Client: The target is a thiamine-binding protein domain-containing protein from Nitrososphaera. The site covers a helix, the loop after it and the neighbouring strands, and the binder is a nanobody.

Target sequence: MAVHAEISVIPVTGSTSMGREVALAFDAIRETKGVKATLTALGTQIEAEDISAVLAAIKAAHAAVKKAGTARIISSVKIDERLDKDQSLEAKVRSVKKRLA

Starting nanobody: DVQLVESGGGLVQPGGSLRLSCAASGFTFSTANMGWFRQAPGKEREFIGAIGARTGITYYAVSEKGRFTISRDNSKNTLYLQMNSLRPEDTAVYYCAALRLGGGYIDRAEEYDYWGQGTLVTVSS

This is the structural model for those sequences.
Amino acid sequence: MAVHAEISVIPVTGSTSMGREVALAFDAIRETKGVKATLTALGTQIEAEDISAVLAAIKAAHAAVKKAGTARIISSVKIDERLDKDQSLEAKVRSVKKRLA
Amino acid sequence: DVQLVESGGGLVQPGGSLRLSCAASGFTFSTANMGWFRQAPGKEREFIGAIGARTGITYYAVSEKGRFTISRDNSKNTLYLQMNSLRPEDTAVYYCAALRLGGGYIDRAEEYDYWGQGTLVTVSS
């Protein structure tokens, strides 16, 4: 059961150029076991086996950027974990209708 | 063109050791995640382990815990697999594989772009 995530890592460097740090973060993510990474214009999309693999990838991204000497890192992470894929829209409607009686 | 060539296979007795090499050409080796897989007769291809391109961090299948060591030498474009304490169950064709530019799962064979032809390892008395 796959978990999806998106991470945008913003190193605080005093420069408007962040390409090196973004590349280091992407490499660290794609080298993490249990994830599949896609580089996008605004960050890195992650498909993962479970939420633990997502967190490991985020930690790896920060570690790589920190190792490069970055003094401050700000990141934005969205995690999408679907737990109820067999609960269709119809099932949700059926449950609500029973409560309206 | 991309080539991966495994070598170092052969016949070895139980408890013995072998070192496999995988010579790579036709791509930038230093940016590729590299993996070792094996396929025993009548079985599906099995993940052994992988090594990251930039970090050099290694990951191993749980079943191979402690017996196998993966390393790489980017100056020689070569991937290595050191196998110790070999058992008859380790008899298989061993493949190296490269995941060049994608971010695919490093422990899944279908994610890998390029494959070697394999080298046979036989562990028998």

Consultant: All structures and changes in binding here are predictions, not measurements. Numbering runs sequentially along each chain rather than by an antibody scheme. Each step mutates the parent sequence, meaning the best nanobody so far.

Client: What does T31D in CDR1 do?

Consultant: Computed binding stays about level, so the parent sequence is kept. The starting nanobody has no reliable placement on the target, and adding a negative charge here does not give it one.

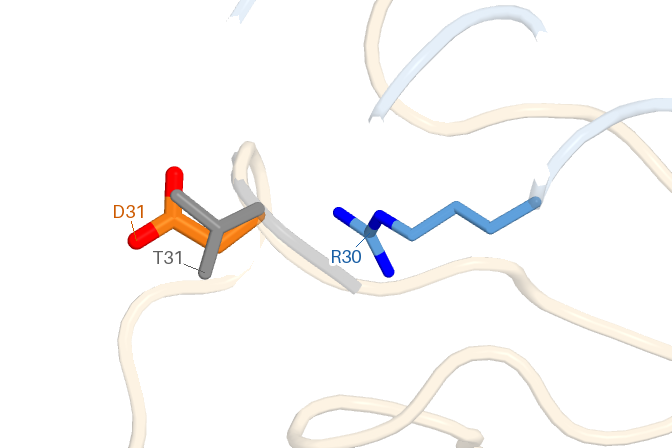
T31D near target R30, with the old side chain in gray, the new one in orange and target residues in blue. Dashes in these pictures mark polar contacts in a single prediction; only those that persist from model to model count as bonds in the text.

Client: And N33A, in the same loop?

Consultant: It ranks lower. Alanine removes an amide that can form hydrogen bonds, but neither version docks convincingly, so no particular lost contact explains the result.

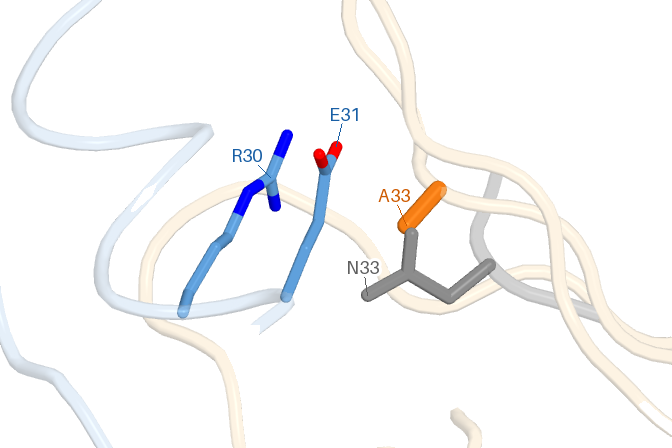
N33A with target R30 and E31.

Client: What about G102N+G104Y in CDR3?

Consultant: The pair comes out behind in the prediction. Replacing both glycines adds bulk and restricts the shapes the loop can take, and the nanobody's position remains uncertain.

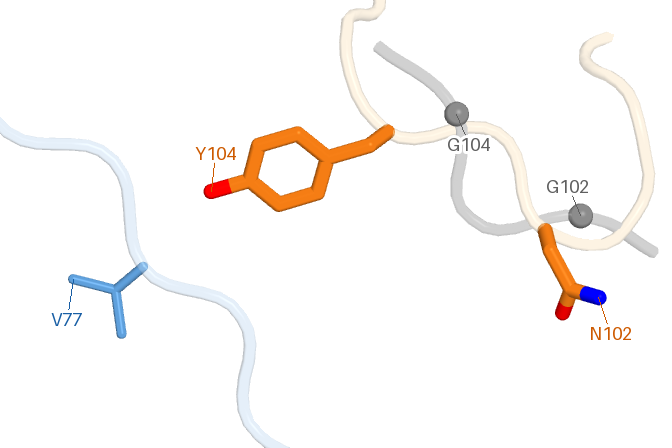
G102N+G104Y near target V77, with the old binder laid onto the new pose.

Client: How does G52N+Y59M in CDR2 fare?

Consultant: Computed binding goes down. A glycine gains a polar side chain and an aromatic ring gives way to flexible methionine. There is still no dependable interface from which to read a cause.

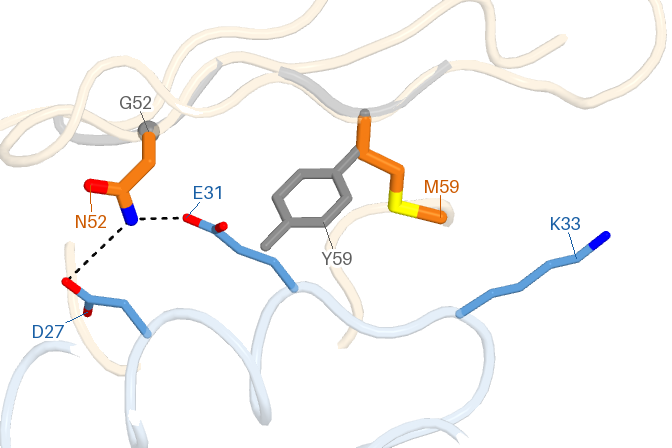
G52N+Y59M with target D27, E31 and K33, the old binder overlaid on the new pose.

Client: What happens with N33W+L99D?

Consultant: This variant is predicted to bind more weakly. It puts a large ring in CDR1 and a charge in place of a hydrophobic residue at the base of CDR3. Either might disturb the loops, but the docking is too uncertain to say.

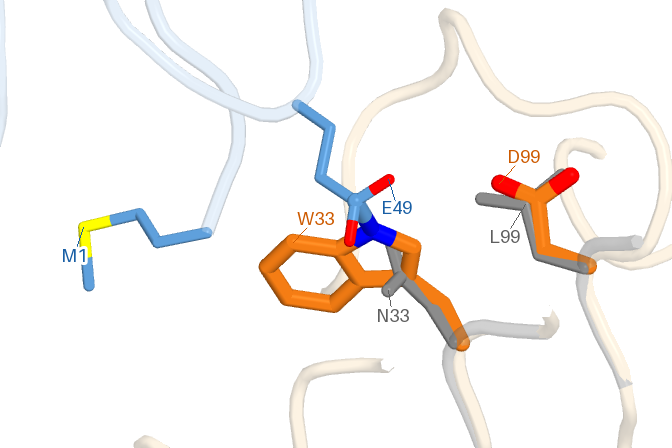
N33W+L99D with target M1 and E49, the old binder laid onto the new pose.

Client: And R100M+G104W?

Consultant: It ranks lower, leaving the starting nanobody as the parent sequence. CDR3 loses a positive charge and becomes more hydrophobic without finding a definite place on the target.

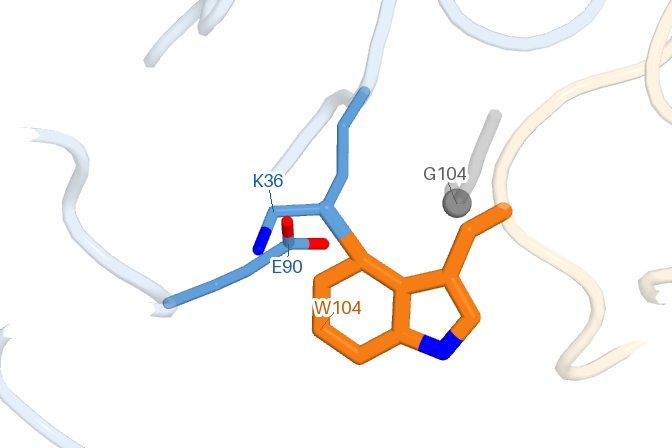
G104W with target K36 and E90.

Client: What does R54K+D107N do?

Consultant: Computed binding goes up, and both mutations are carried forward. The nanobody now has a defined pose. In CDR2, K54 rests against target D27, and its backbone hydrogen bonds to target E31. In CDR3, N107 lies against target K33 and hydrogen bonds to target E49 and the backbone of G34.

Asparagine can donate hydrogen bonds where a charged aspartate cannot, and it avoids repelling E49. That is a plausible explanation, but the mutations arrive together, so neither takes the credit alone.

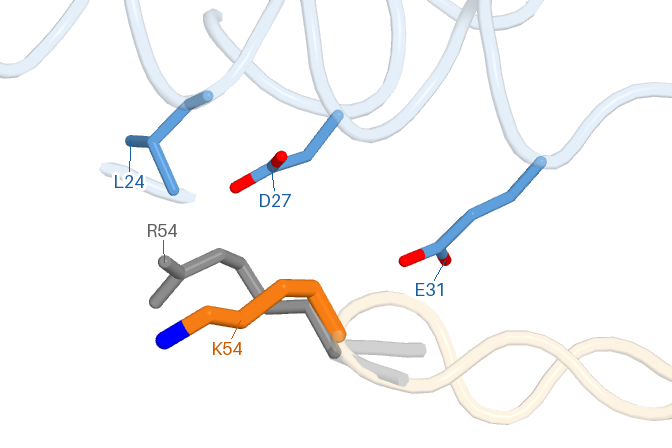
R54K with target L24, D27 and E31.

Client: How about L101G+G103E?

Consultant: It falls far behind the new parent sequence in the prediction, and the defined pose is lost. Binder L101 only grazes target R30, while G103 makes a backbone-to-backbone hydrogen bond with target A37. Glutamate may obstruct that close approach to the strand, though the new glycine could also loosen the loop.

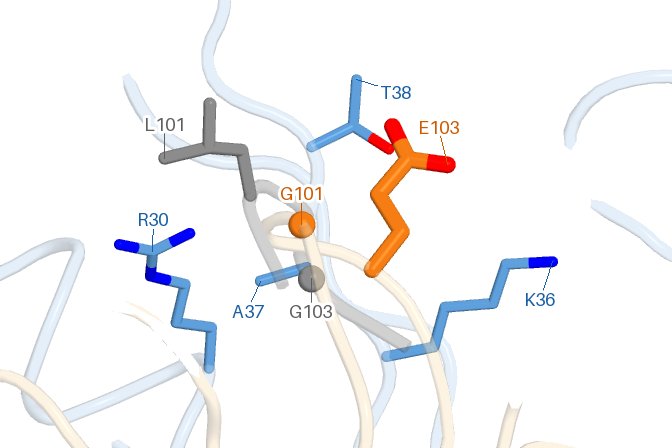
L101G+G103E with target R30, K36, A37 and T38.

Client: What about G104Y+I106L?

Consultant: Predicted binding is much weaker, with no reliable docking. In the parent sequence, G104 brushes target R30, V35 and K36, and I106 sits against target E31, T32 and K33. Tyrosine may not fit where glycine does, and leucine branches differently from isoleucine. This step cannot separate the two effects.

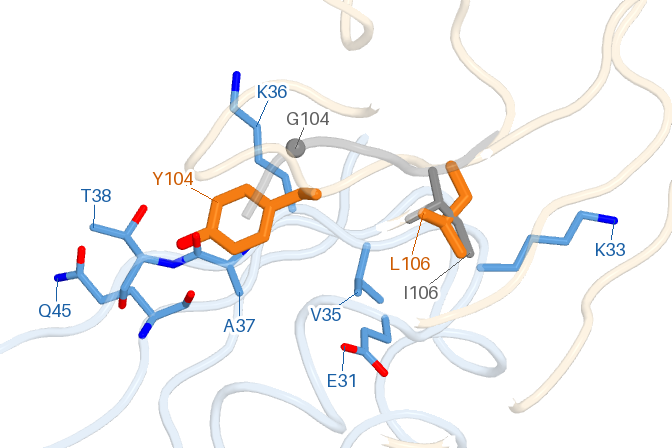
G104Y+I106L laid onto the earlier pose, with target residues including E31, K33, V35 and K36.

Client: And A53R+N107E?

Consultant: That ranks far lower, and the placement becomes uncertain. Glutamate at binder position 107 would face target E49 with a like charge and lose the amide's ability to donate hydrogen bonds. Arginine may also crowd the spot where the backbone of binder A53 bonds to target E31.

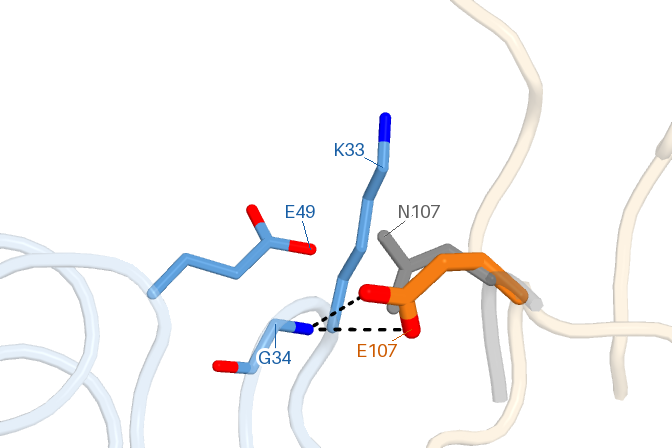
N107E with target K33, G34 and E49.

Client: What does G104D do by itself?

Consultant: Computed binding drops sharply, and the nanobody no longer settles into a pose. Although G104 makes only glancing contact with target R30, V35 and K36, this single mutation shows that it matters. Variants with tyrosine or tryptophan here also rank lower, albeit alongside other mutations, so a need for glycine's small size or backbone freedom seems likelier than charge alone.

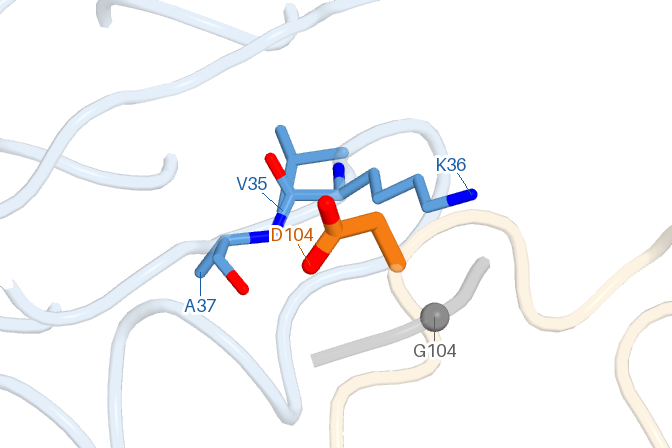
G104D laid onto the earlier pose, beside target V35, K36 and A37.

Client: How does A53N+Y105N compare?

Consultant: It is predicted to bind far more weakly and has no clear docking. Binder Y105 spreads across target G34, V35, K36, E47 and E49, hydrogen bonding to both the side chain and backbone of E47. Asparagine is probably too small to cover that surface, although the change at binder A53, beside target E31, may contribute.

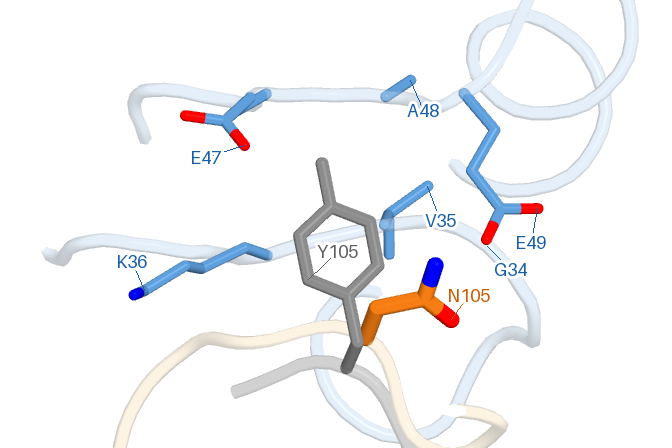
Y105N laid onto the earlier pose, with target G34 to K36 and E47 to E49.

Client: What about Y59S in CDR2?

Consultant: It comes out far ahead in the prediction and joins the parent sequence. Tyrosine lies against target T32 and K33, whereas serine touches only K33, and a salt bridge from binder E111 to target K36 also disappears. Those losses do not explain the gain. Perhaps a small polar residue lets the target loop sit more comfortably. The earlier methionine was larger, and came with another mutation before any pose was established.

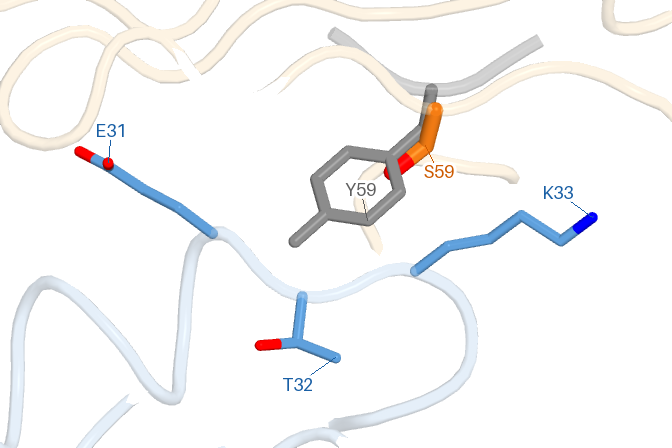
Y59S with target E31, T32 and K33.

Client: And K54R+Y105N?

Consultant: Computed binding falls steeply, and the pose is no longer dependable. Binder position 54, beside target D27, returns to arginine, while position 105 loses the ring that covers the target strands and bonds to E47. Both variants containing Y105N fare badly, which points toward the ring without isolating it.

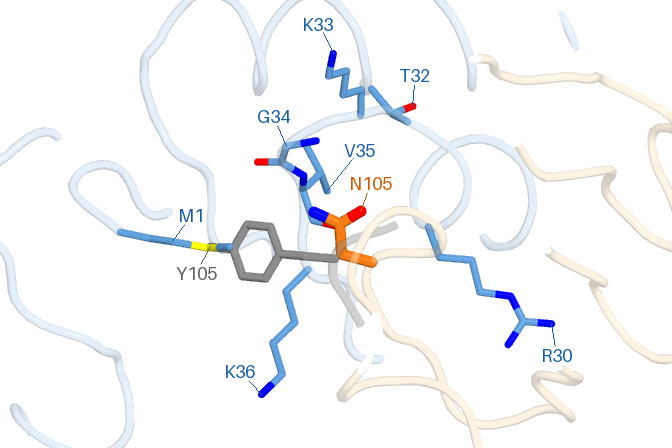
Y105N with target residues including R30, K33, G34 and K36.

Client: What if the pair is K54R+Y105F?

Consultant: It ranks lower than the parent sequence, though it keeps a pose. F105 still covers target G34, V35, K36 and E47, but loses the hydrogen bond to E47 and the contact with E49. R54 gains a salt bridge to target D27 while coming close to the like charge of target R30.

Since this step and the previous one share K54R, phenylalanine appears better tolerated than asparagine. The remaining loss could come from the missing hydroxyl, the arginine or both.

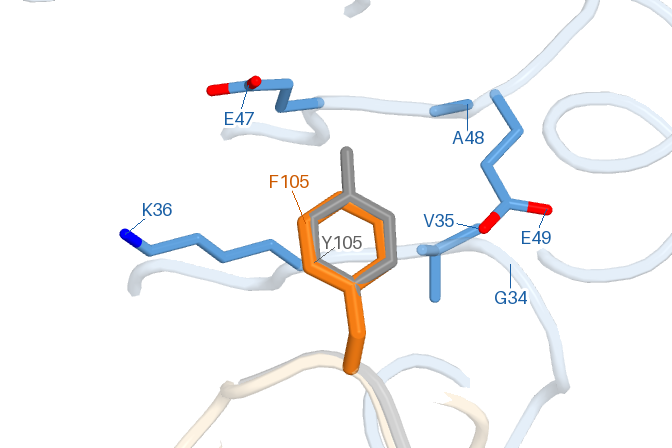
Y105F with target G34 to K36 and E47 to E49.

Client: What does T55L+G102T do?

Consultant: The variant is predicted to bind more tightly and becomes the parent sequence. Binder T55 touches target A28 and hydrogen bonds to E31 through both side chain and backbone. Leucine keeps the backbone bond and lies more broadly along the target helix, against D27, A28 and E31. Binder position 102 trades a backbone hydrogen bond to target R30 for a light touch on A37.

Nearby, the backbone of binder G56 gains a bond to target E31, and binder I57 meets target A28. Binder N33 gives up its contact with target E31 and bonds to the backbone of R30. Better hydrophobic coverage of the helix may explain the gain, but neither mutation is tested alone.

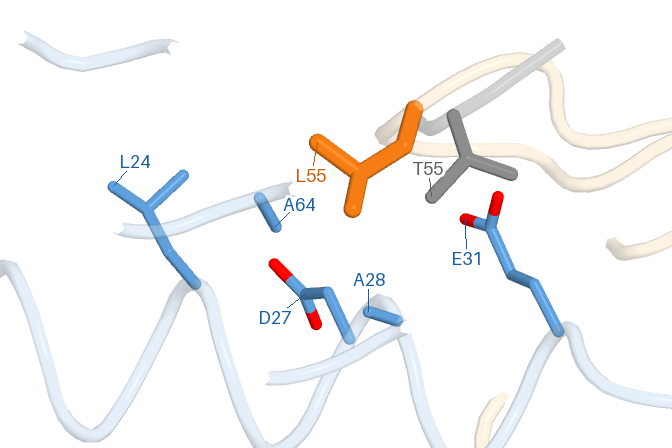
T55L with target L24, D27, A28, E31 and A64.

Client: How about G103K+I106F?

Consultant: It ranks far lower, with no settled placement. Lysine adds a long side chain where binder G103 pairs with the backbone of target A37, and phenylalanine puts a rigid ring where I106 fits against target E31, T32 and K33. Crowding at either position could be responsible.

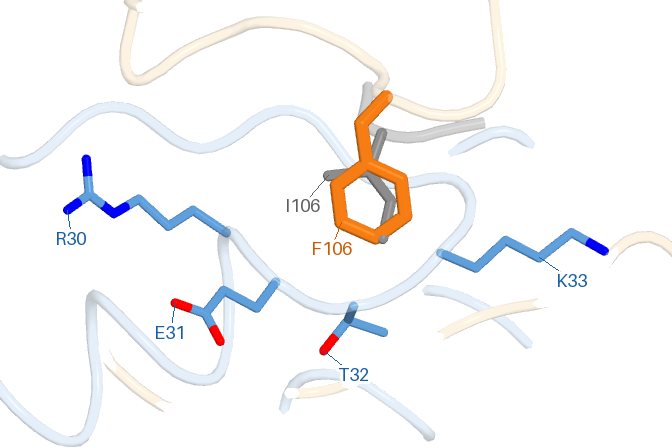
I106F with target R30, E31, T32 and K33.

Client: And D113N?

Consultant: Predicted binding is essentially unchanged, so the mutation is not kept. Neither residue at this CDR3 position makes lasting contact with the target, which probably explains why removing the charge matters little.

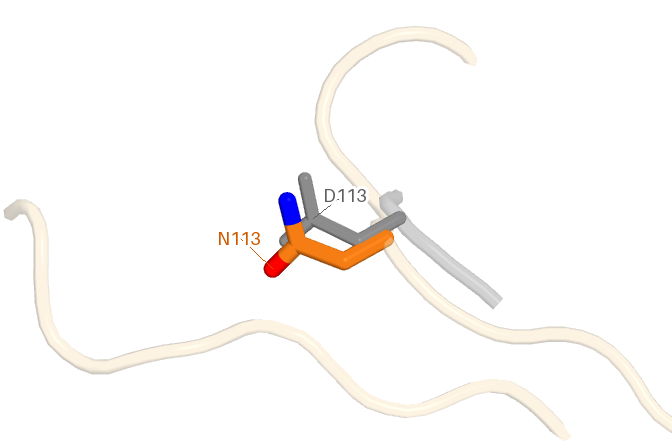
D113N, with no target residue close enough to be drawn.

Client: Which design is best overall?

Consultant: The one carrying R54K+T55L+Y59S+G102T+D107N. It ranks far above the start, and its predicted interface is moderately confident.

Final nanobody: DVQLVESGGGLVQPGGSLRLSCAASGFTFSTANMGWFRQAPGKEREFIGAIGAKLGITSYAVSEKGRFTISRDNSKNTLYLQMNSLRPEDTAVYYCAALRLTGGYINRAEEYDYWGQGTLVTVSS

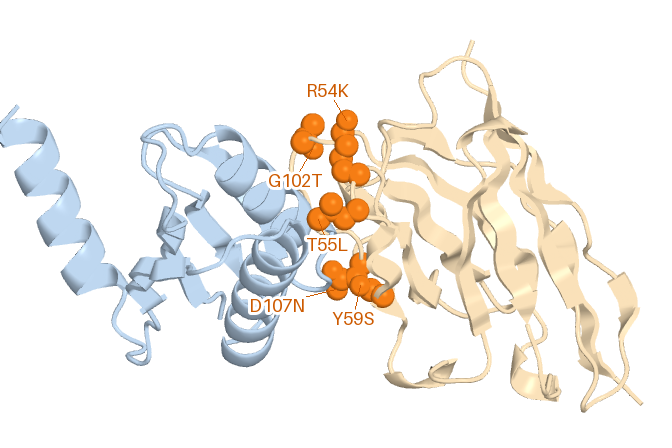
The whole final complex, with the target pale blue, the binder pale orange and side chains that differ from the start as orange spheres.

Client: So what does this target want from a binder?

Consultant: The predictions favor a CDR2 whose backbone, from A53 to I57, surrounds target E31 with hydrogen bonds, with K54 against target D27 and hydrophobic L55 and I57 over target A28. They favor small, polar serine at binder position 59, the clearest gain from a single mutation. It meets target K33, as do framework F47 and the backbone of Y60.

In CDR3, they favor glycines at 103 and 104 beside the target strand, tyrosine at 105 to cover the strands and bond to target E47, isoleucine at 106 against the target loop, and a neutral amide at 107 for target G34 and E49. Binder L101 adds contact with target R30, and R108 forms a salt bridge with target E49.

They argue against replacing those glycines, removing the ring at 105, placing an acid at 107, enlarging A53 or reshaping I106. Apart from G104, those cautions rest on paired mutations, so each is less certain on its own.